Side-chain swaps in a nanobody against fructosamine kinase

The starting design is a 121-residue nanobody that sits against its target, fructosamine kinase, mainly through its CDR2 and CDR3 loops. Every structure and binding outcome described here comes from computational prediction, not from measurement.

Target sequence: MDTFVKNTTGRAADWEAAGLDWLARAEPDGGVRICRVLGRPDGGLELERIREAAPSKSAAGAFGQALAVTHDAGAPAFGAGPDGWEGDGYQGPAGQQLDLRLGSWGSWGEFCAAARVAPLVRAGRFGADERALFGKLCDRLRAGDFDDDDAPARCHGDLWSGNVLWTEDEVVLIDPTAFGGHRESDLAALSLFGAPHLREIIAGYQQVHPLQEGWEDRVALHQIHLMLLHAVLFGGGYVTRALEIARRYA

Starting nanobody: QVQLVETGGGSVQAGDSLTLSCAASERTDDLMYMGWYRQVPGKEREPVAALDLIIDEINYADSVEGRFTISRDNAKNTMYLRMSSLKPEDTAVYYCAAITNERYGGRYLYWGQGTQVTVSS

Numbering runs sequentially along each chain, not by an antibody scheme. In CDR2, Asp52 hydrogen-bonds to target Tyr238, Glu57 pairs with target Arg241, and Ile54 and Ile55 lie against target Phe193. In CDR3, Ile99 touches target Phe234, Asn101 meets target Trp160, Arg103 pairs with target Glu52, and Tyr104 rests against target Phe4 and Leu165. Binder residues 107 to 109 follow the target loop bearing Pro93 and Ala94. Each variant is built on and compared with the incumbent, the best design so far.

The first variant, with asparagine in place of Tyr104 and serine in place of Gly106, is predicted to bind far more weakly. The tyrosine nestles among target Phe4, Cys35, Arg49, Leu165 and Ile174 and hydrogen-bonds to the backbone of target Ile50, whereas the glycine only grazes target Lys6 and Asp175. The variant cannot be placed reliably. Losing the ring is a plausible cause, but the two swaps are not separated.

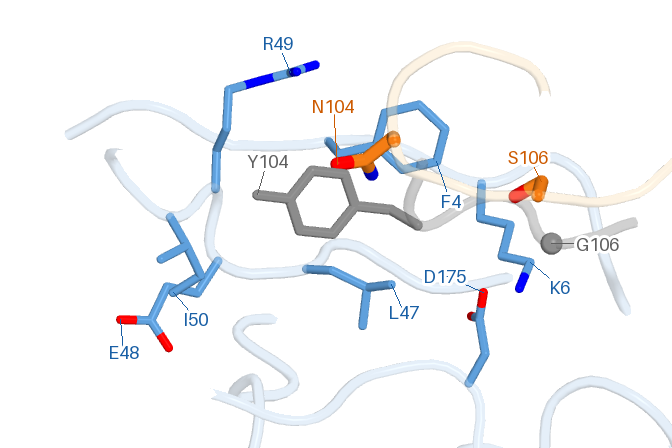
Asparagine in place of Tyr104 and serine in place of Gly106, overlaid on the earlier pose near target Phe4, Lys6, Arg49 and Asp175, with old side chains gray, new ones orange and target residues blue. Only one of the repeated predictions is pictured each time, with dashes for its possible hydrogen bonds; the text goes by what most predictions agree on, which may be fewer bonds.

Glutamate in place of Ile54, together with alanine in place of Ile55, gives a large predicted loss. Both isoleucines offer nonpolar surface to target Phe193. A charge and a much shorter side chain probably suit that ring poorly, although the variant's own contacts are uncertain.

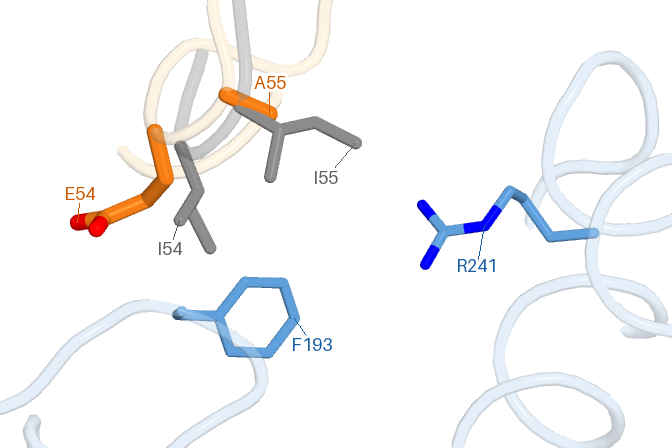
Glutamate in place of Ile54 and alanine in place of Ile55, with target Phe193 and Arg241.

A variant carrying leucine in place of Asp52 and alanine in place of Gly106 is a much poorer predicted binder. Leucine cannot reproduce the aspartate's hydrogen bond to target Tyr238, and alanine may restrict the CDR3 backbone where glycine allows freedom. No dependable pose emerges, and either swap could be responsible.

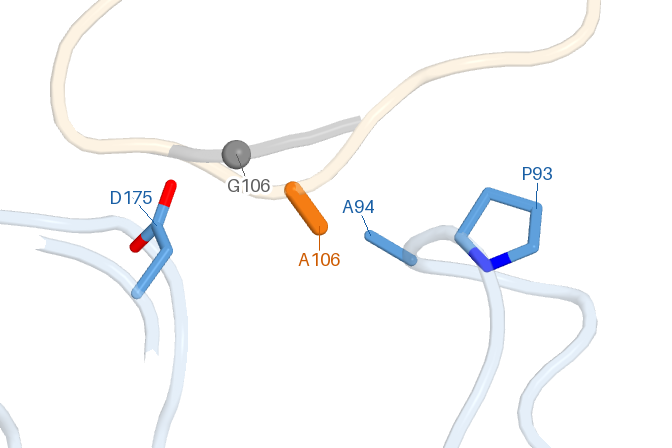
Alanine in place of Gly106, with target Pro93, Ala94 and Asp175.

Glycine in place of Asp52, on its own, is predicted to diminish binding. It removes the side chain that both touches and hydrogen-bonds to target Tyr238. The new arrangement is unresolved, but this single swap suggests that the aspartate helps hold CDR2 against the target helix.

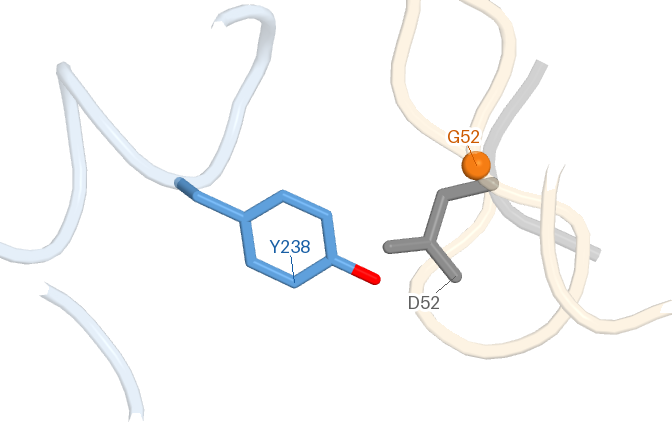
Glycine in place of Asp52, with target Tyr238.

With asparagine in place of Arg103, the nanobody is expected to be a weaker binder. Arginine forms a salt bridge with target Glu52 and leans on target Leu165. The shorter, neutral asparagine presumably lacks the reach and charge for this role, though there is no trustworthy model of its contacts.

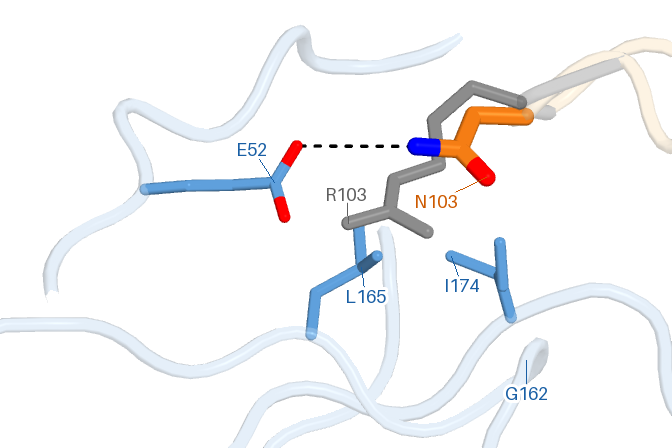
Asparagine in place of Arg103, with target Glu52, Gly162, Leu165 and Ile174.

Lysine in place of Asp52 and arginine in place of Ile55 are together predicted to diminish binding sharply. They replace partners of target Tyr238 and Phe193 and add positive charge to a loop that faces target Arg241. Repulsion is a reasonable inference, but the variant's position remains uncertain, and the starting design is still the incumbent.

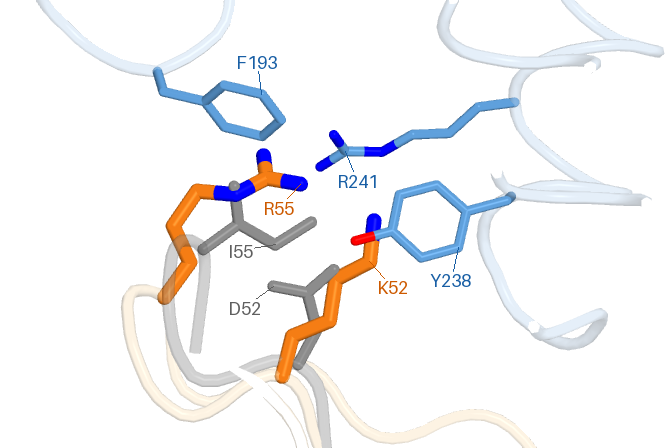
Lysine in place of Asp52 and arginine in place of Ile55, overlaid on the earlier pose near target Phe193, Tyr238 and Arg241.

Phenylalanine in place of Asn101 and threonine in place of Tyr108 are together predicted to boost binding greatly. Phe101 keeps the contact with target Trp160 and extends to target Gly162, while Thr108 touches target Ala94 as the tyrosine does. Binder Arg107 now also meets Trp160, although hydrogen bonds from binder Tyr33 to target Phe234 and from binder Gly105 to target Lys6 disappear. An aromatic ring beside the tryptophan may account for the gain, but the threonine could contribute too. Both swaps pass into the new incumbent.

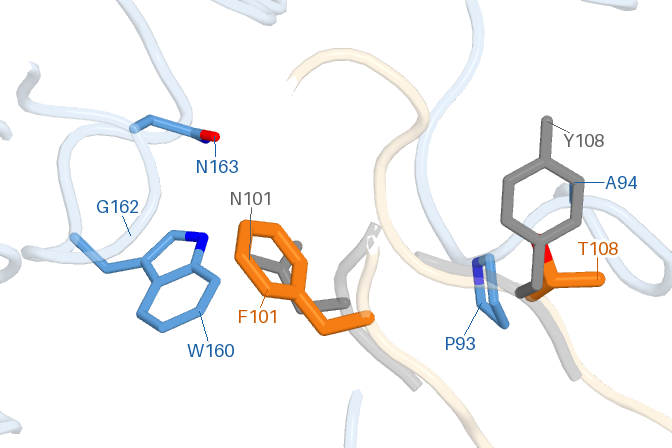
Phenylalanine in place of Asn101 and threonine in place of Tyr108, with target Pro93, Ala94, Trp160 and Gly162.

Arginine in place of Tyr104 yields a far poorer predicted binder. The tyrosine's surroundings are largely nonpolar and also include target Arg49, so a flexible, positively charged side chain is probably a poor substitute for the ring. No reliable pose is available to confirm this, but here the loss traces to position 104 alone.

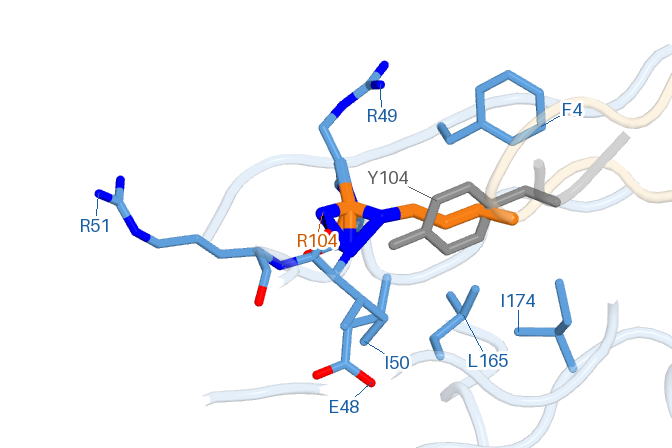
Arginine in place of Tyr104, with target Phe4, Arg49, Ile50, Leu165 and Ile174.

The variant with histidine in place of Tyr104 and glycine in place of Arg107 is predicted to bind much more weakly. Histidine keeps the hydrogen bond to target Ile50 and the packing against target Phe4, Arg49 and Leu165, but no longer reaches target Cys35 or Ile174. Glycine retains the backbone hydrogen bond to target Ala94 while giving up the salt bridge to target Asp158 and the contacts with target Pro93 and Trp160. Binder Gly105 regains its bond to target Lys6. Sparser packing at either swapped position could explain the result.

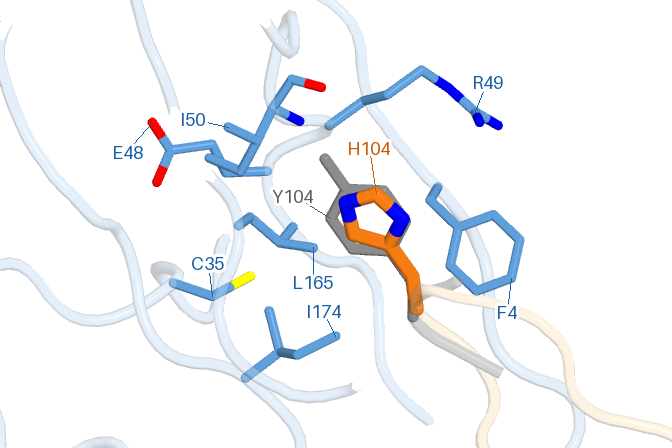
Histidine in place of Tyr104, with target Phe4, Cys35, Arg49, Ile50, Leu165 and Ile174.

Histidine in place of Arg103 brings a large predicted loss. It still touches target Leu165, and binder Tyr104 gains packing against target Ile50, but the salt bridge to target Glu52 becomes an ordinary hydrogen bond. Taken with the asparagine variant, this suggests that the site favors a long, positively charged side chain over a merely polar one.

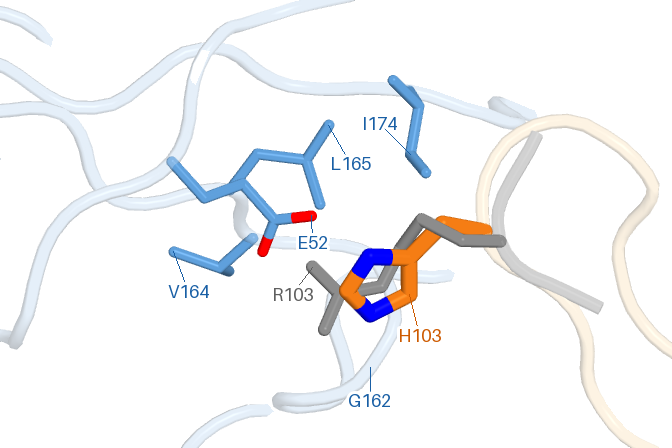
Histidine in place of Arg103, with target Glu52, Gly162, Leu165 and Ile174.

With leucine in place of Phe101, the design is expected to be a much weaker binder. Leucine stays against target Trp160 but loses target Gly162. New contacts from binder Tyr104 to target Ile50 and from binder Gly105 to target Lys6 do not make up the difference. Nonpolar character alone appears insufficient at position 101, where the breadth of a flat ring probably matters.

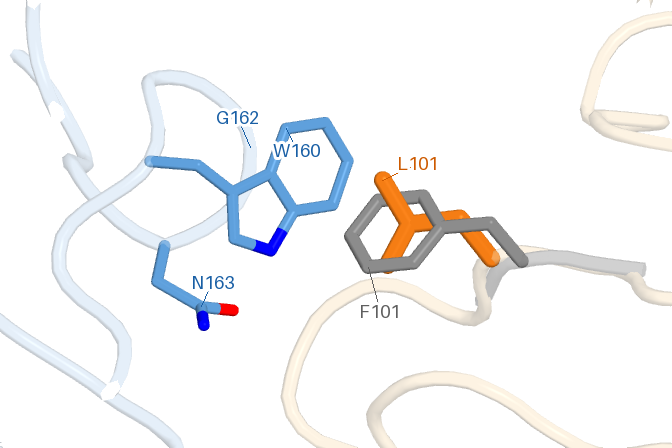
Leucine in place of Phe101, with target Trp160, Gly162 and Asn163.

The variant with tryptophan in place of Phe101 and serine in place of Arg107 is predicted to bind more tightly. Like phenylalanine, tryptophan spans target Trp160 and Gly162. Serine keeps the contact with target Pro93 and the backbone bond to target Ala94, but loses target Trp160 and the salt bridge to target Asp158. Binder Met32 also leaves Trp160, and binder Gly106 loses a backbone hydrogen bond to target Asp175. These contacts do not explain the gain, though the larger ring may cover its patch more fully. This variant becomes the incumbent, with both swaps retained.

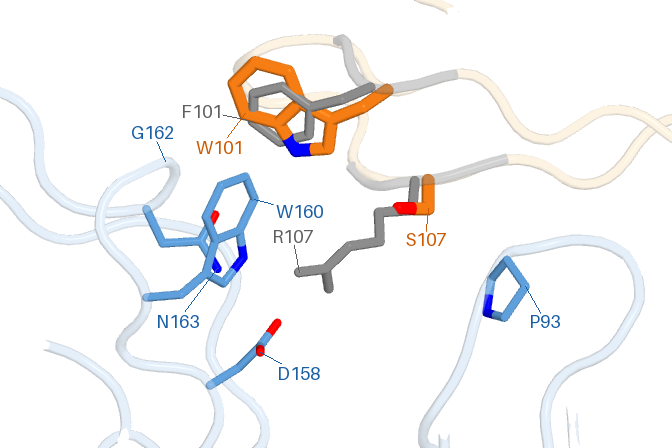
Tryptophan in place of Phe101 and serine in place of Arg107, with target Pro93, Asp158, Trp160 and Gly162.

Leucine in place of both Glu57 and Trp101 is predicted to diminish binding greatly. Leu57 trades the salt bridge with target Arg241 for a contact with target Gly237, and Leu101 again falls short of target Gly162. Binder Arg103 loses its bonds to target Glu52 and Gly162 and takes over from binder Glu102 against target Phe4, while binder Met32 and Ile55 regain target Trp160 and Phe193, respectively. The result agrees with the earlier leucine at 101, so the separate cost of removing the glutamate is unknown.

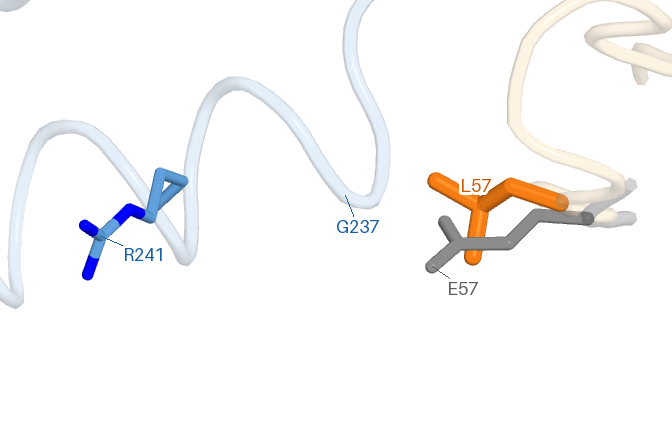
Leucine in place of Glu57, with target Gly237 and Arg241.

Leucine in place of Ile99 produces a predicted gain. It keeps the contact with target Phe234 and adds target Pro93, while binder Ile55 picks up packing against target Arg241. The two side chains are the same size, so leucine's different branching probably fits this nonpolar spot better. The swap is carried forward.

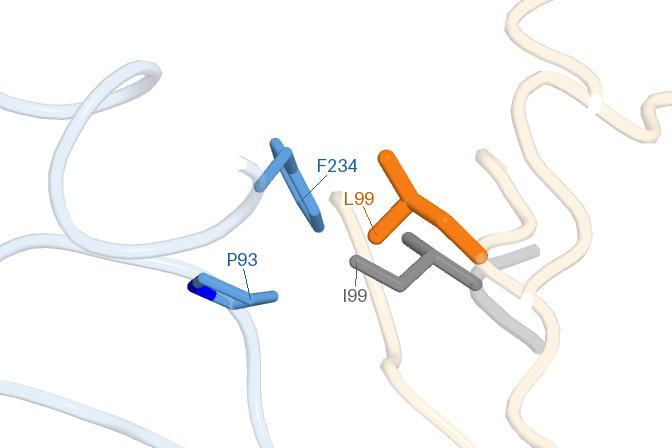
Leucine in place of Ile99, with target Pro93 and Phe234.

That variant is the best design overall and a far better predicted binder than the start. Its changes all lie in CDR3: leucine in place of Ile99, tryptophan in place of Asn101, serine in place of Arg107 and threonine in place of Tyr108.

Final nanobody: QVQLVETGGGSVQAGDSLTLSCAASERTDDLMYMGWYRQVPGKEREPVAALDLIIDEINYADSVEGRFTISRDNAKNTMYLRMSSLKPEDTAVYYCAALTWERYGGSTLYWGQGTQVTVSS

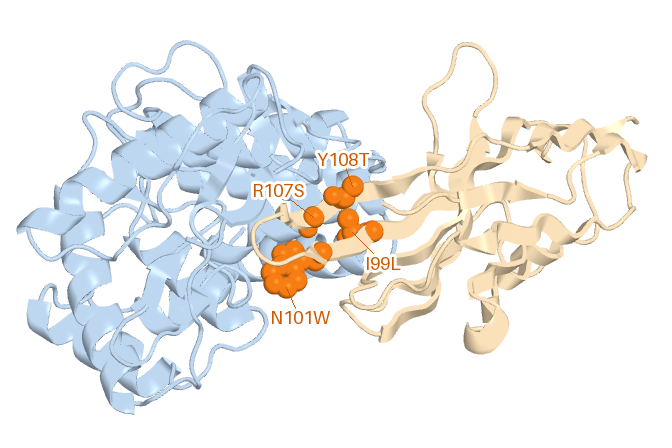
The whole final complex, with the target pale blue, the binder pale orange and the side chains that differ from the start as orange spheres.

For this target, the predictions favor a CDR3 with a large aromatic residue at 101 against target Trp160 and Gly162, arginine at 103 paired with target Glu52, tyrosine at 104 among target Phe4, Cys35, Leu165 and Ile174, and leucine at 99 against target Pro93 and Phe234. Small polar residues are tolerated at 107 and 108, at least alongside an aromatic residue at 101, and in that setting the salt bridge to target Asp158 appears dispensable. In CDR2 they favor aspartate at 52 for target Tyr238 and, on the less direct evidence of paired swaps, nonpolar residues at 54 and 55 and glutamate at 57 opposite target Arg241. They weigh against leucine at 101, shorter uncharged residues at 103 and replacing the tyrosine at 104, and more tentatively against adding positive charge to CDR2.